# Fitting a minibinder to a Peptostreptococcaceae acetyltransferase

The starting design is an 81-residue minibinder: IRFRTRFRRPGDGDDDPDVFIMTLLADNEEEKRQFIEDLRELFPGWELEVVELDEDDDDEEEEEEARRRGTYIPPFPFAAQ

Its target is an acetyltransferase from Peptostreptococcaceae: MDNIFGYKIYNSQYPQMKIIETPRFILRPATLQDVPDIYEYLSQEKVVQYLPFKAHKTINDTKRFVQLFFINNYKQGKVGNYVIYHKSDKKVIGNIGINNIRTRSKEGEIGICINPKYWGNNYATELTVTTLITGFELMNLDKLVAITYSDNKYTPKSLSNLGFEYLKTYKPRKTLQMSHRFELTKNDYLKLKKEYLPDLINSFY

Predicted complex (target, then binder):
């Protein structure tokens, strides 16, 4: 199982996680060597403004975060978030994964965080395909959910291009931003896999 | 050592607090104490409670109840931009 849609898939140091290589990125487990690059974006208020933690003030804040939220999940045997390694720039530029797994309904919620220096580069579609592979092929989920903030102009188009169905716009709570909910079922994914994904992925090469 | 942490803070003037929950794996009691200290530093303004794990507990039940109430705040970014 070395390729899915031309993306290279190989083992990581964790038996429950694979490494996914795309034309422009390597998605792999985080390491402590990634801390400086992760600090670069988690220290920015605009990156964390809707999250439950404050922008990191020191690189040691990020080291602790990587230990607790990346590495600890891997140690628990979970499919945790990947770092996004930008091959051309030879640096980590973000993280991506499936969160909020519901084991009974086999559902997961995709998440992506990208360093603001890399926004607007049309990376989202290439990266989001990795969550389809992770969720439907590797984890055998039945549904993926994506919730985007209403002021995010880039993510909704990439979700729509991948066959995600817009369901609603809502405000989960007064303190949360207006959000769009998108879903993709396994059945819709399998249709997309046969009809569209091979051509789309080839366009990245 | 597997343990659960529950974070709470007041909502925007409402009765129900904001909530999120994390389960962590520590190798020993000293590492558990260090993780708890690290969490307090990473989440200023949140009240942290270490919660005993019940063998029969489904971690999803507590999260689902908070999500149903609209009070659950996911701790990790999923749609940051």
């Amino acid at each position: 199982m070395d390729n899915i849609f031309g993306y290279k898939i190989y083992n990581s140091q964790y038996p429950q996680m694979k490494i996914i290589e795309t034309p422009r990125f390597i998605l792999r487990p985080a390491t402590l060597q990634d801390v400086p690059d992760i600090y670069e974006y988690l220290s920015q208020e605009k990156v964390v403004q809707y999250l439950p933690f404050k922008a990191h003030k020191t690189i040691n804040d990020t080291k602790r975060f990587v230990q607790l939220f990346f590495i600890n999940n891997y140690k628990q045997g979970k499919v945790g978030n990947y770092v996004i390694y930008h091959k051309s720039d030879k640096k980590v530029i973000g993280n991506i994964g499936i969160n909020n797994i519901r084991t009974r309904s086999k559902e997961g919620e995709i998440g992506i965080c990208i360093n603001p220096k890399y926004w607007g580069n049309n990376y989202a579609t290439e990266l989001t395909v990795t969550t389809l592979i992770t969720g439907f092929e590797l984890m055998n989920l039945d549904k993926l959910v994506a919730i985007t903030y209403s002021d995010n102009k880039y993510t909704p188009k990439s979700l729509s291009n991948l066959g995600f169905e817009y369901l609603k716009t809502y405000k989960p709570r007064k303190t949360l931003q207006m959000s769009h909910r998108f879903e993709l079922t396994k059945n819709d994914y399998l249709k997309l896999k046969k009809e569209y994904l091979p051509d789309l992925i080839n366009s990245f090469y | 050592i597997r343990f659960r942490t529950r974070f709470r803070r007041p909502g925007d003037g409402d009765d129900d607090p904001d909530v999120f929950i994390m389960t962590l794996l520590a190798d020993n009691e000293e590492e558990k104490r260090q993780f708890i200290e690290d969490l307090r530093e990473l989440f200023p303004g949140w009240e942290l409670e270490v919660v005993e794990l019940d063998e029969d507990d489904d971690d999803e039940e507590e999260e689902e109840e908070a999500r149903r109430r609209g009070t659950y705040i996911p701790p990790f970014p999923f749609a940051a931009q």

The binder's second strand and first helix lie against a target helix bearing R64, F65, L68, F69 and N72. Its second helix meets the target loop around R102, and its tail runs from target F69 past C113 to W119. All structures and outcomes here are computed predictions, untested in the laboratory.

Swaps always name binder residues. Each design is made from the best one so far, called the reference, and compared with it.

## The aromatic patch around target F65 and F69

What does D14→S/F76→H do, when D14 has no steady partner and F76 rests against target F65, F69 and N95?

Predicted binding is about the same, so the start remains the reference. H76 meets target F69 and N99, and S14 grazes target K174. A polar ring seems acceptable at 76 in this pose.

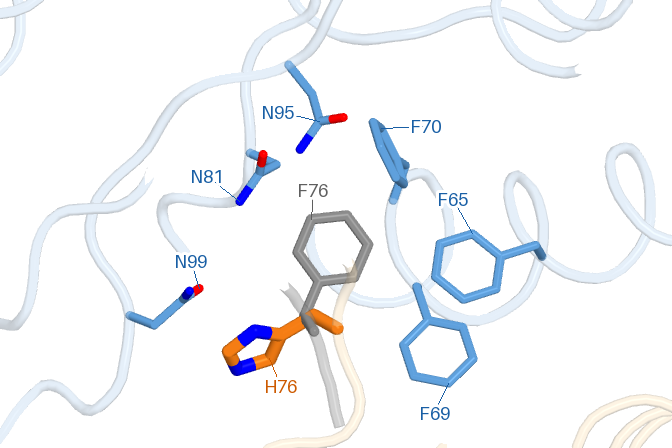
F76→H near target F65, F69, N95 and N99, with the old side chain gray, the new one orange and target residues blue. In every panel, a dashed line is a polar contact in that particular model; the text follows the consensus of the predictions, so the two can differ.

How does D16→N/F76→D fare, replacing the same ring along with an aspartate that has a backbone hydrogen bond to target R173?

Again the prediction hardly moves, and the reference stays. N16 loses the bond, and D76 touches only target N99. This suggests that the phenylalanine contributes little as the tail sits here.

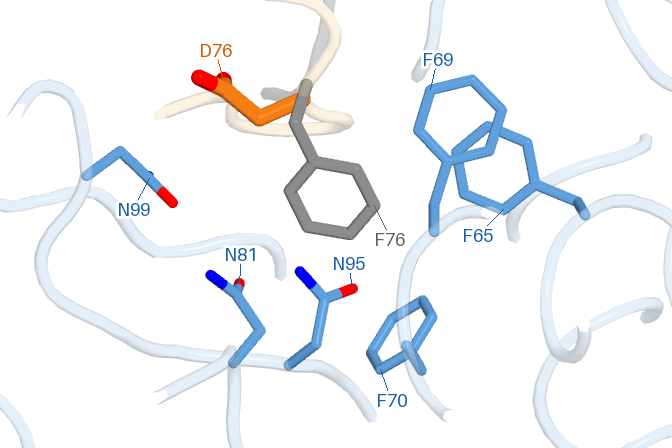
F76→D near target F65, F69, N95 and N99.

L42 of the binder lies against target D61, R64 and F65, and A80 against target C113. What follows from L42→F/A80→I?

The design is predicted to bind about as well and is not kept. F42 spreads to target H56, L68 and F69, while I80 nestles among target I110, I112, T155 and L159. Losses elsewhere, including contacts from binder F20 and W46 to target P52, may offset the added packing.

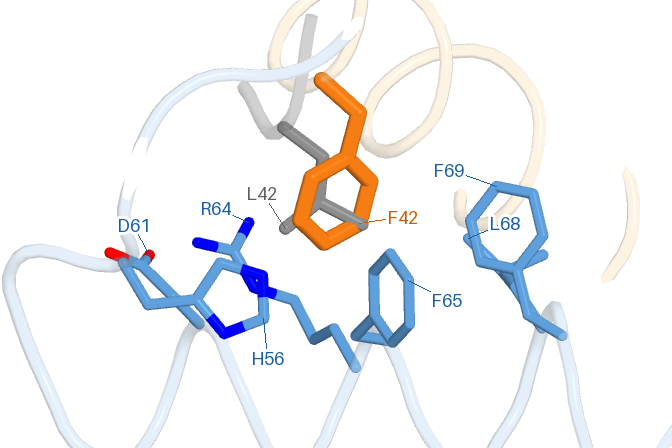
L42→F among target H56, D61, R64, F65, L68 and F69.

## The target loops around N100 and W119

E60 touches target R102 and hydrogen-bonds to target T103, while Y72 has no steady contact. What is the effect of E60→D/Y72→L?

This design is predicted to bind better and becomes the reference. D60 lets go of the target, L72 brushes target N100, and binder Q81 gains a backbone hydrogen bond with target G120. The swapped residues' contacts do not explain the gain, and neither swap can take sole credit. The tail may settle differently, since binder F76 now also reaches target L51, F53 and C113.

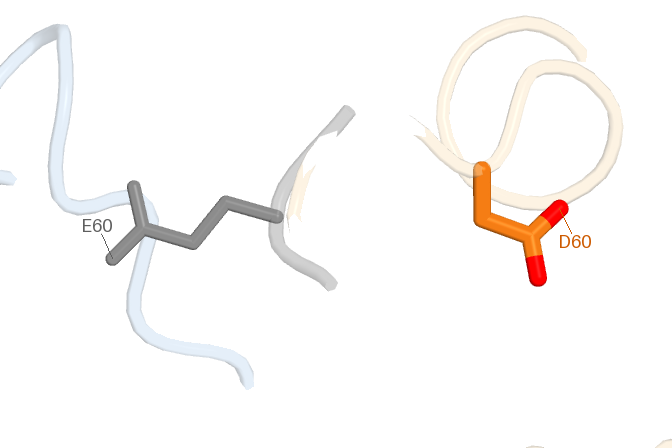
E60→D, with the old binder laid onto the new pose and no target residue near enough to draw.

What comes of L72→Q/Q81→I, given that L72 brushes target N100 and Q81 leans on target W119 while bonding to G120?

Predicted binding is worse. Q72 makes a backbone hydrogen bond to target R173, but I81 only skims target W119, G120 and N152. A branched hydrocarbon may seat the tail's end poorly, though either swap could be responsible.

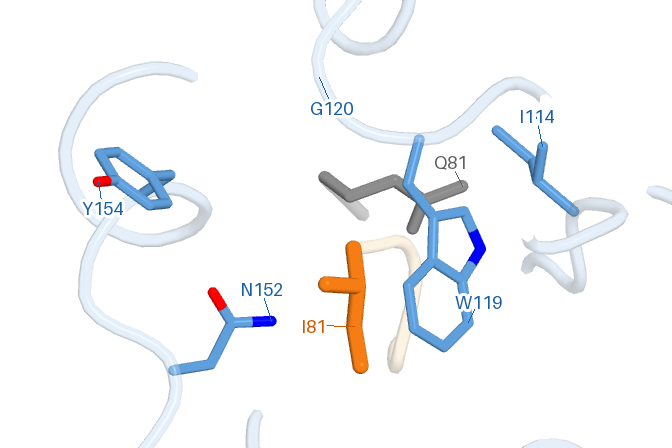
Q81→I near target W119, G120 and N152.

## The target's helical face and the groove holding the tail

L39 sits against target L68, and P75 against target F69 and N99. How does L39→I/P75→F compare?

It is predicted to bind worse. I39 still meets target L68, and F75 lies against target F65 and F69, so the contacts offer no clear cause. Proline's rigidity may help shape the tail, or isoleucine may suit the first helix less well.

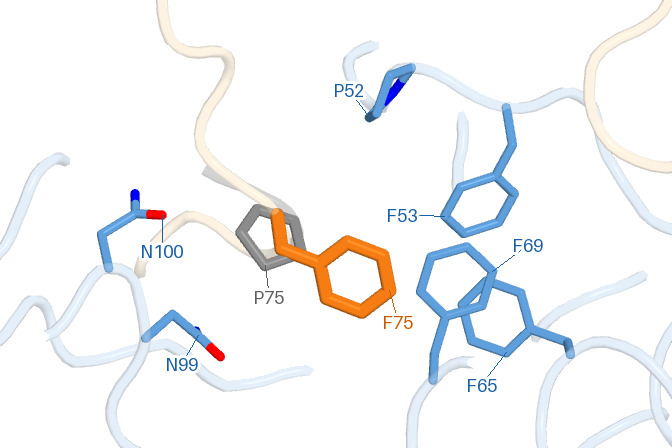
P75→F near target F65, F69 and N99.

With F20 resting on target P52 and A80 now on target I112, what does F20→H/A80→F bring?

The prediction is for worse binding. H20 has no steady contact, binder W46 loses its hydrogen bond to target P52, and F80 offers just a backbone hydrogen bond to target T155. Plausibly the hold on target P52 loosens while the new phenyl ring finds no pocket.

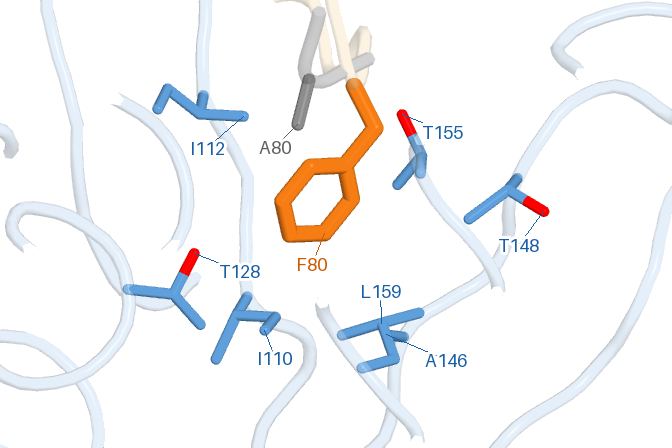
A80→F near target I110, I112, T155 and L159.

F35 touches target L68, and Q81 holds target W119 and G120. What happens with F35→R/Q81→E?

This design is predicted to bind far worse. R35 still reaches target L68 but brings positive charge close to target K75. E81 leaves its old partners for target A124. Charge repulsion at a hydrophobic patch and a displaced tail end could both contribute.

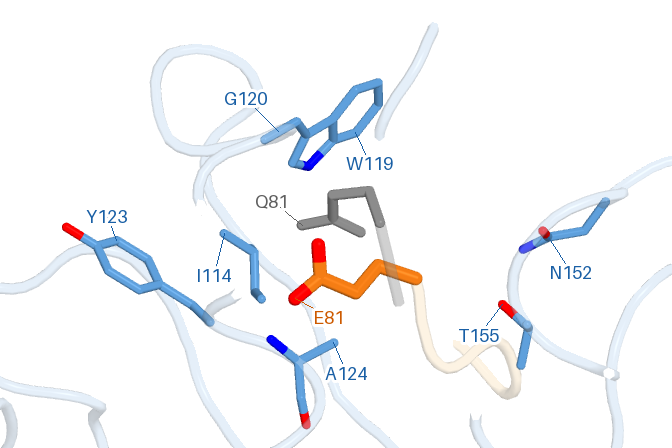
Q81→E near target W119, G120 and A124.

L72 lightly contacts target N100, as A79 does target I112, N152 and T155. Where does L72→Y/A79→Y land?

Predicted binding is roughly level, and the reference stands. Y72 grazes target R173. Y79 fits among target I110, I112, A146, T148 and L159 and hydrogen-bonds to target T128. Meanwhile binder F76 loses target L51 and F53, so one ring's gain may come at another's expense.

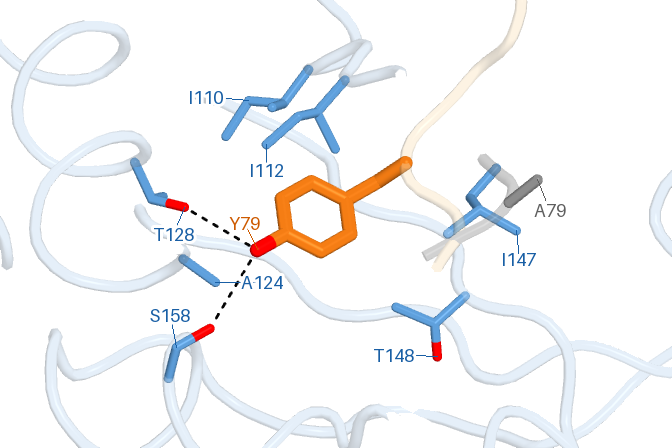
A79→Y near target I110, I112, T128 and T148, with the old binder laid onto the new pose.

What about D12→S/L25→N, where D12 has no steady partner and L25 lies on target Q76 with a backbone hydrogen bond to target N72?

Far worse binding is predicted. S12 skims target K174, and N25 keeps target Q76 but loses the hydrogen bond. Binder L24 also leaves target L68, and binder L42 leaves target D61 and R64. Asparagine is a poor strand former and may unsettle this edge of the interface.

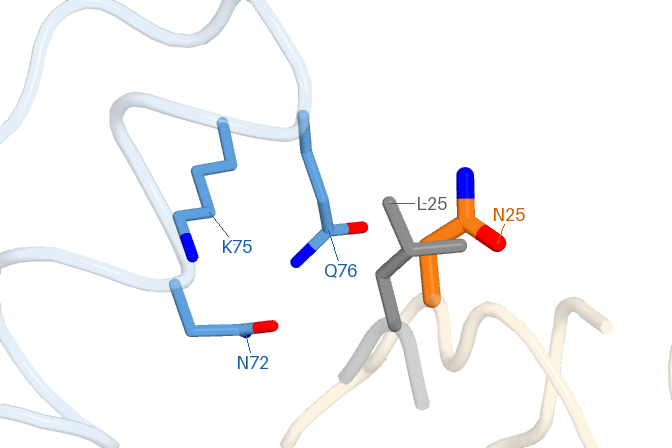
L25→N beside target N72, K75 and Q76.

## The tail's pockets and the target loop at Q76

D59 makes no steady contact, while F76 is enclosed by target L51, F53, F65, F69, N95 and C113. How does D59→N/F76→L turn out?

It is predicted to bind worse. N59 stays free, L76 retains only target L51 and C113, and the tail loses backbone hydrogen bonds to target I112 and G120. The ring looked dispensable in the starting pose, but probably matters now that it is more fully surrounded.

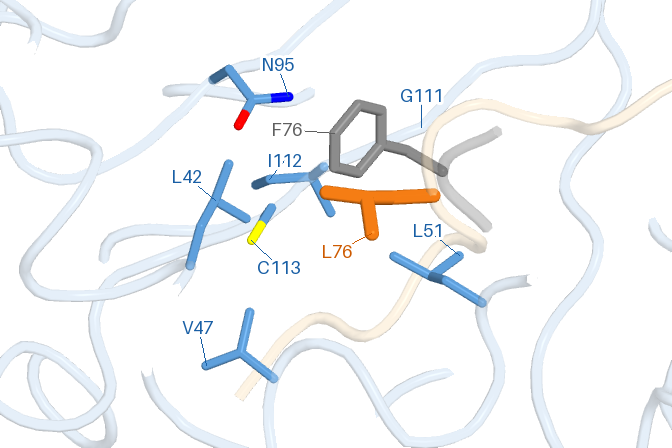
F76→L near target L51, N95 and C113.

What does L25→I/F76→S do, changing that same ring and the leucine that meets target N72 and Q76?

Binding is again predicted to be worse. I25 preserves the old contacts and adds target K75, whereas S76 only hydrogen-bonds to target N95. Binder F78 also loses its backbone bond with target I147. The underfilled pocket is the likelier cause, although the swaps are not separated.

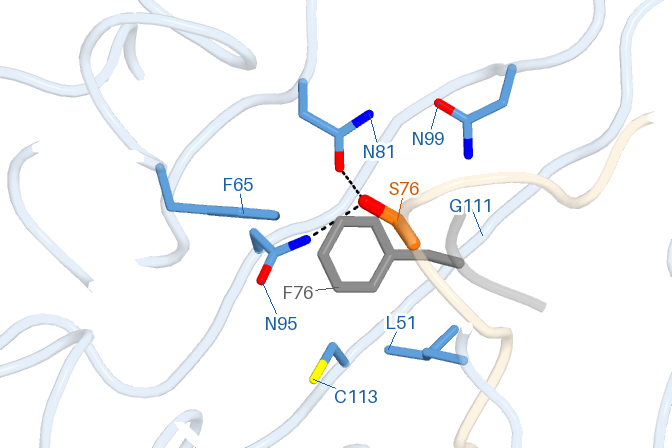
F76→S near target L51, F65, N95 and C113.

D15 has no steady partner, and T23 makes a backbone hydrogen bond to target Q76. What results from D15→E/T23→E?

Better binding is predicted, and this design becomes the reference. E23 keeps the bond and adds a salt bridge to target K78, while neighboring binder M22 gains target L68. E15 remains free. Glutamate's reach and charge at 23 offer a likely explanation, but E15 may help indirectly, since binder D16 picks up a backbone bond to target R173.

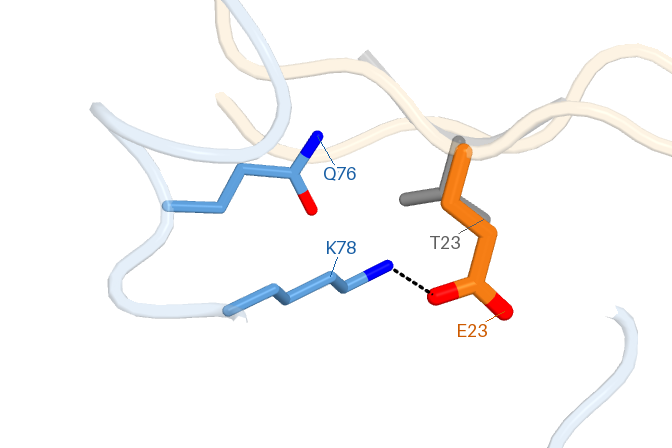
T23→E beside target Q76 and K78.

R67 hydrogen-bonds to the backbone of target N100 and lies against the like-charged target R102. With F76 still in its pocket, what does R67→E/F76→L give?

This design is predicted to bind far worse. E67 forms a salt bridge with target R102, but binder E64 loses its own, the pose shifts, and L76 touches only target C113. The charge reversal seems merely to trade bridges, and may compound the loss of the ring.

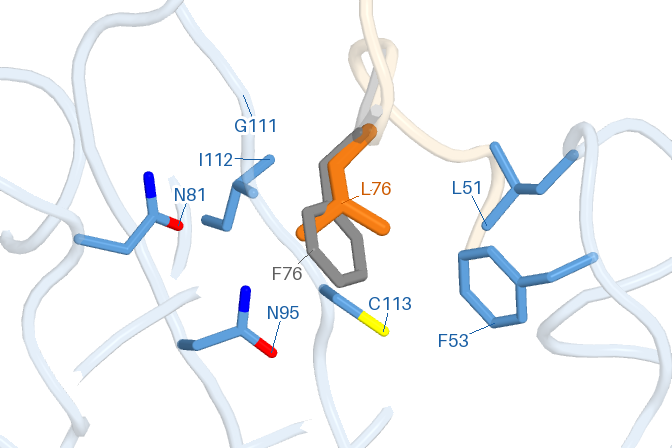
F76→L near target L51, F53, N95 and C113.

R2 has no steady contact in the reference. F78 sits among target I110, I112, T128, A146, T148, P156 and L159, pairing its backbone with target I147. How does R2→K/F78→L fare?

Predicted binding is worse. K2 grazes target Q76. L78 keeps the backbone pairing and much of the pocket but loses target T128 and P156, and binder Q81 slips off target W119. Leucine may fill this space less well than a ring.

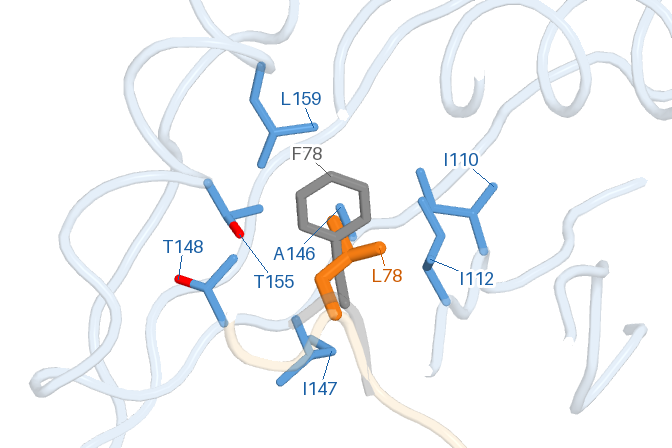
F78→L among target I110, I112, A146, I147, T148 and L159.

## The whole interface

The best design carries D15→E/T23→E/E60→D/Y72→L. It is predicted to bind far better than the start, with a confidently modelled interface.

Its sequence is: IRFRTRFRRPGDGDEDPDVFIMELLADNEEEKRQFIEDLRELFPGWELEVVELDEDDDDDEEEEEARRRGTLIPPFPFAAQ

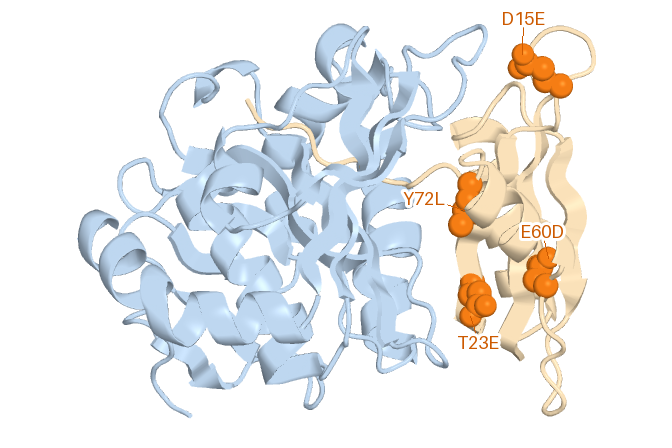
The final complex, with the target pale blue, the binder pale orange and side chains that differ from the start as orange spheres.

The predictions favor a tail seated in the target's hydrophobic pockets, with phenylalanines at binder positions 76 and 78. Backbone hydrogen bonds secure it, running from binder P77, F78 and Q81 to target I112, I147 and G120. Proline at 75 and glutamine at 81 appear worth keeping.

Along the target helix, they favor hydrophobic side chains at binder positions 22, 24, 25, 35, 39 and 42, with binder F20, F43 and W46 covering target P52 nearby. Acidic residues suit the rim, where binder D18 pairs with target R173, E23 with target K78, D38 and E41 with target R64, and E64 with target R102.

Because the swaps come in pairs, lessons about single positions remain inferences. The predictions argue against shrinking the tail's rings once they are enclosed, placing positive charge near target K75, putting asparagine at binder position 25, or dislodging the tail's end. Extra bulk at binder positions 79 or 80 brings no predicted gain in these designs, even where it adds contacts.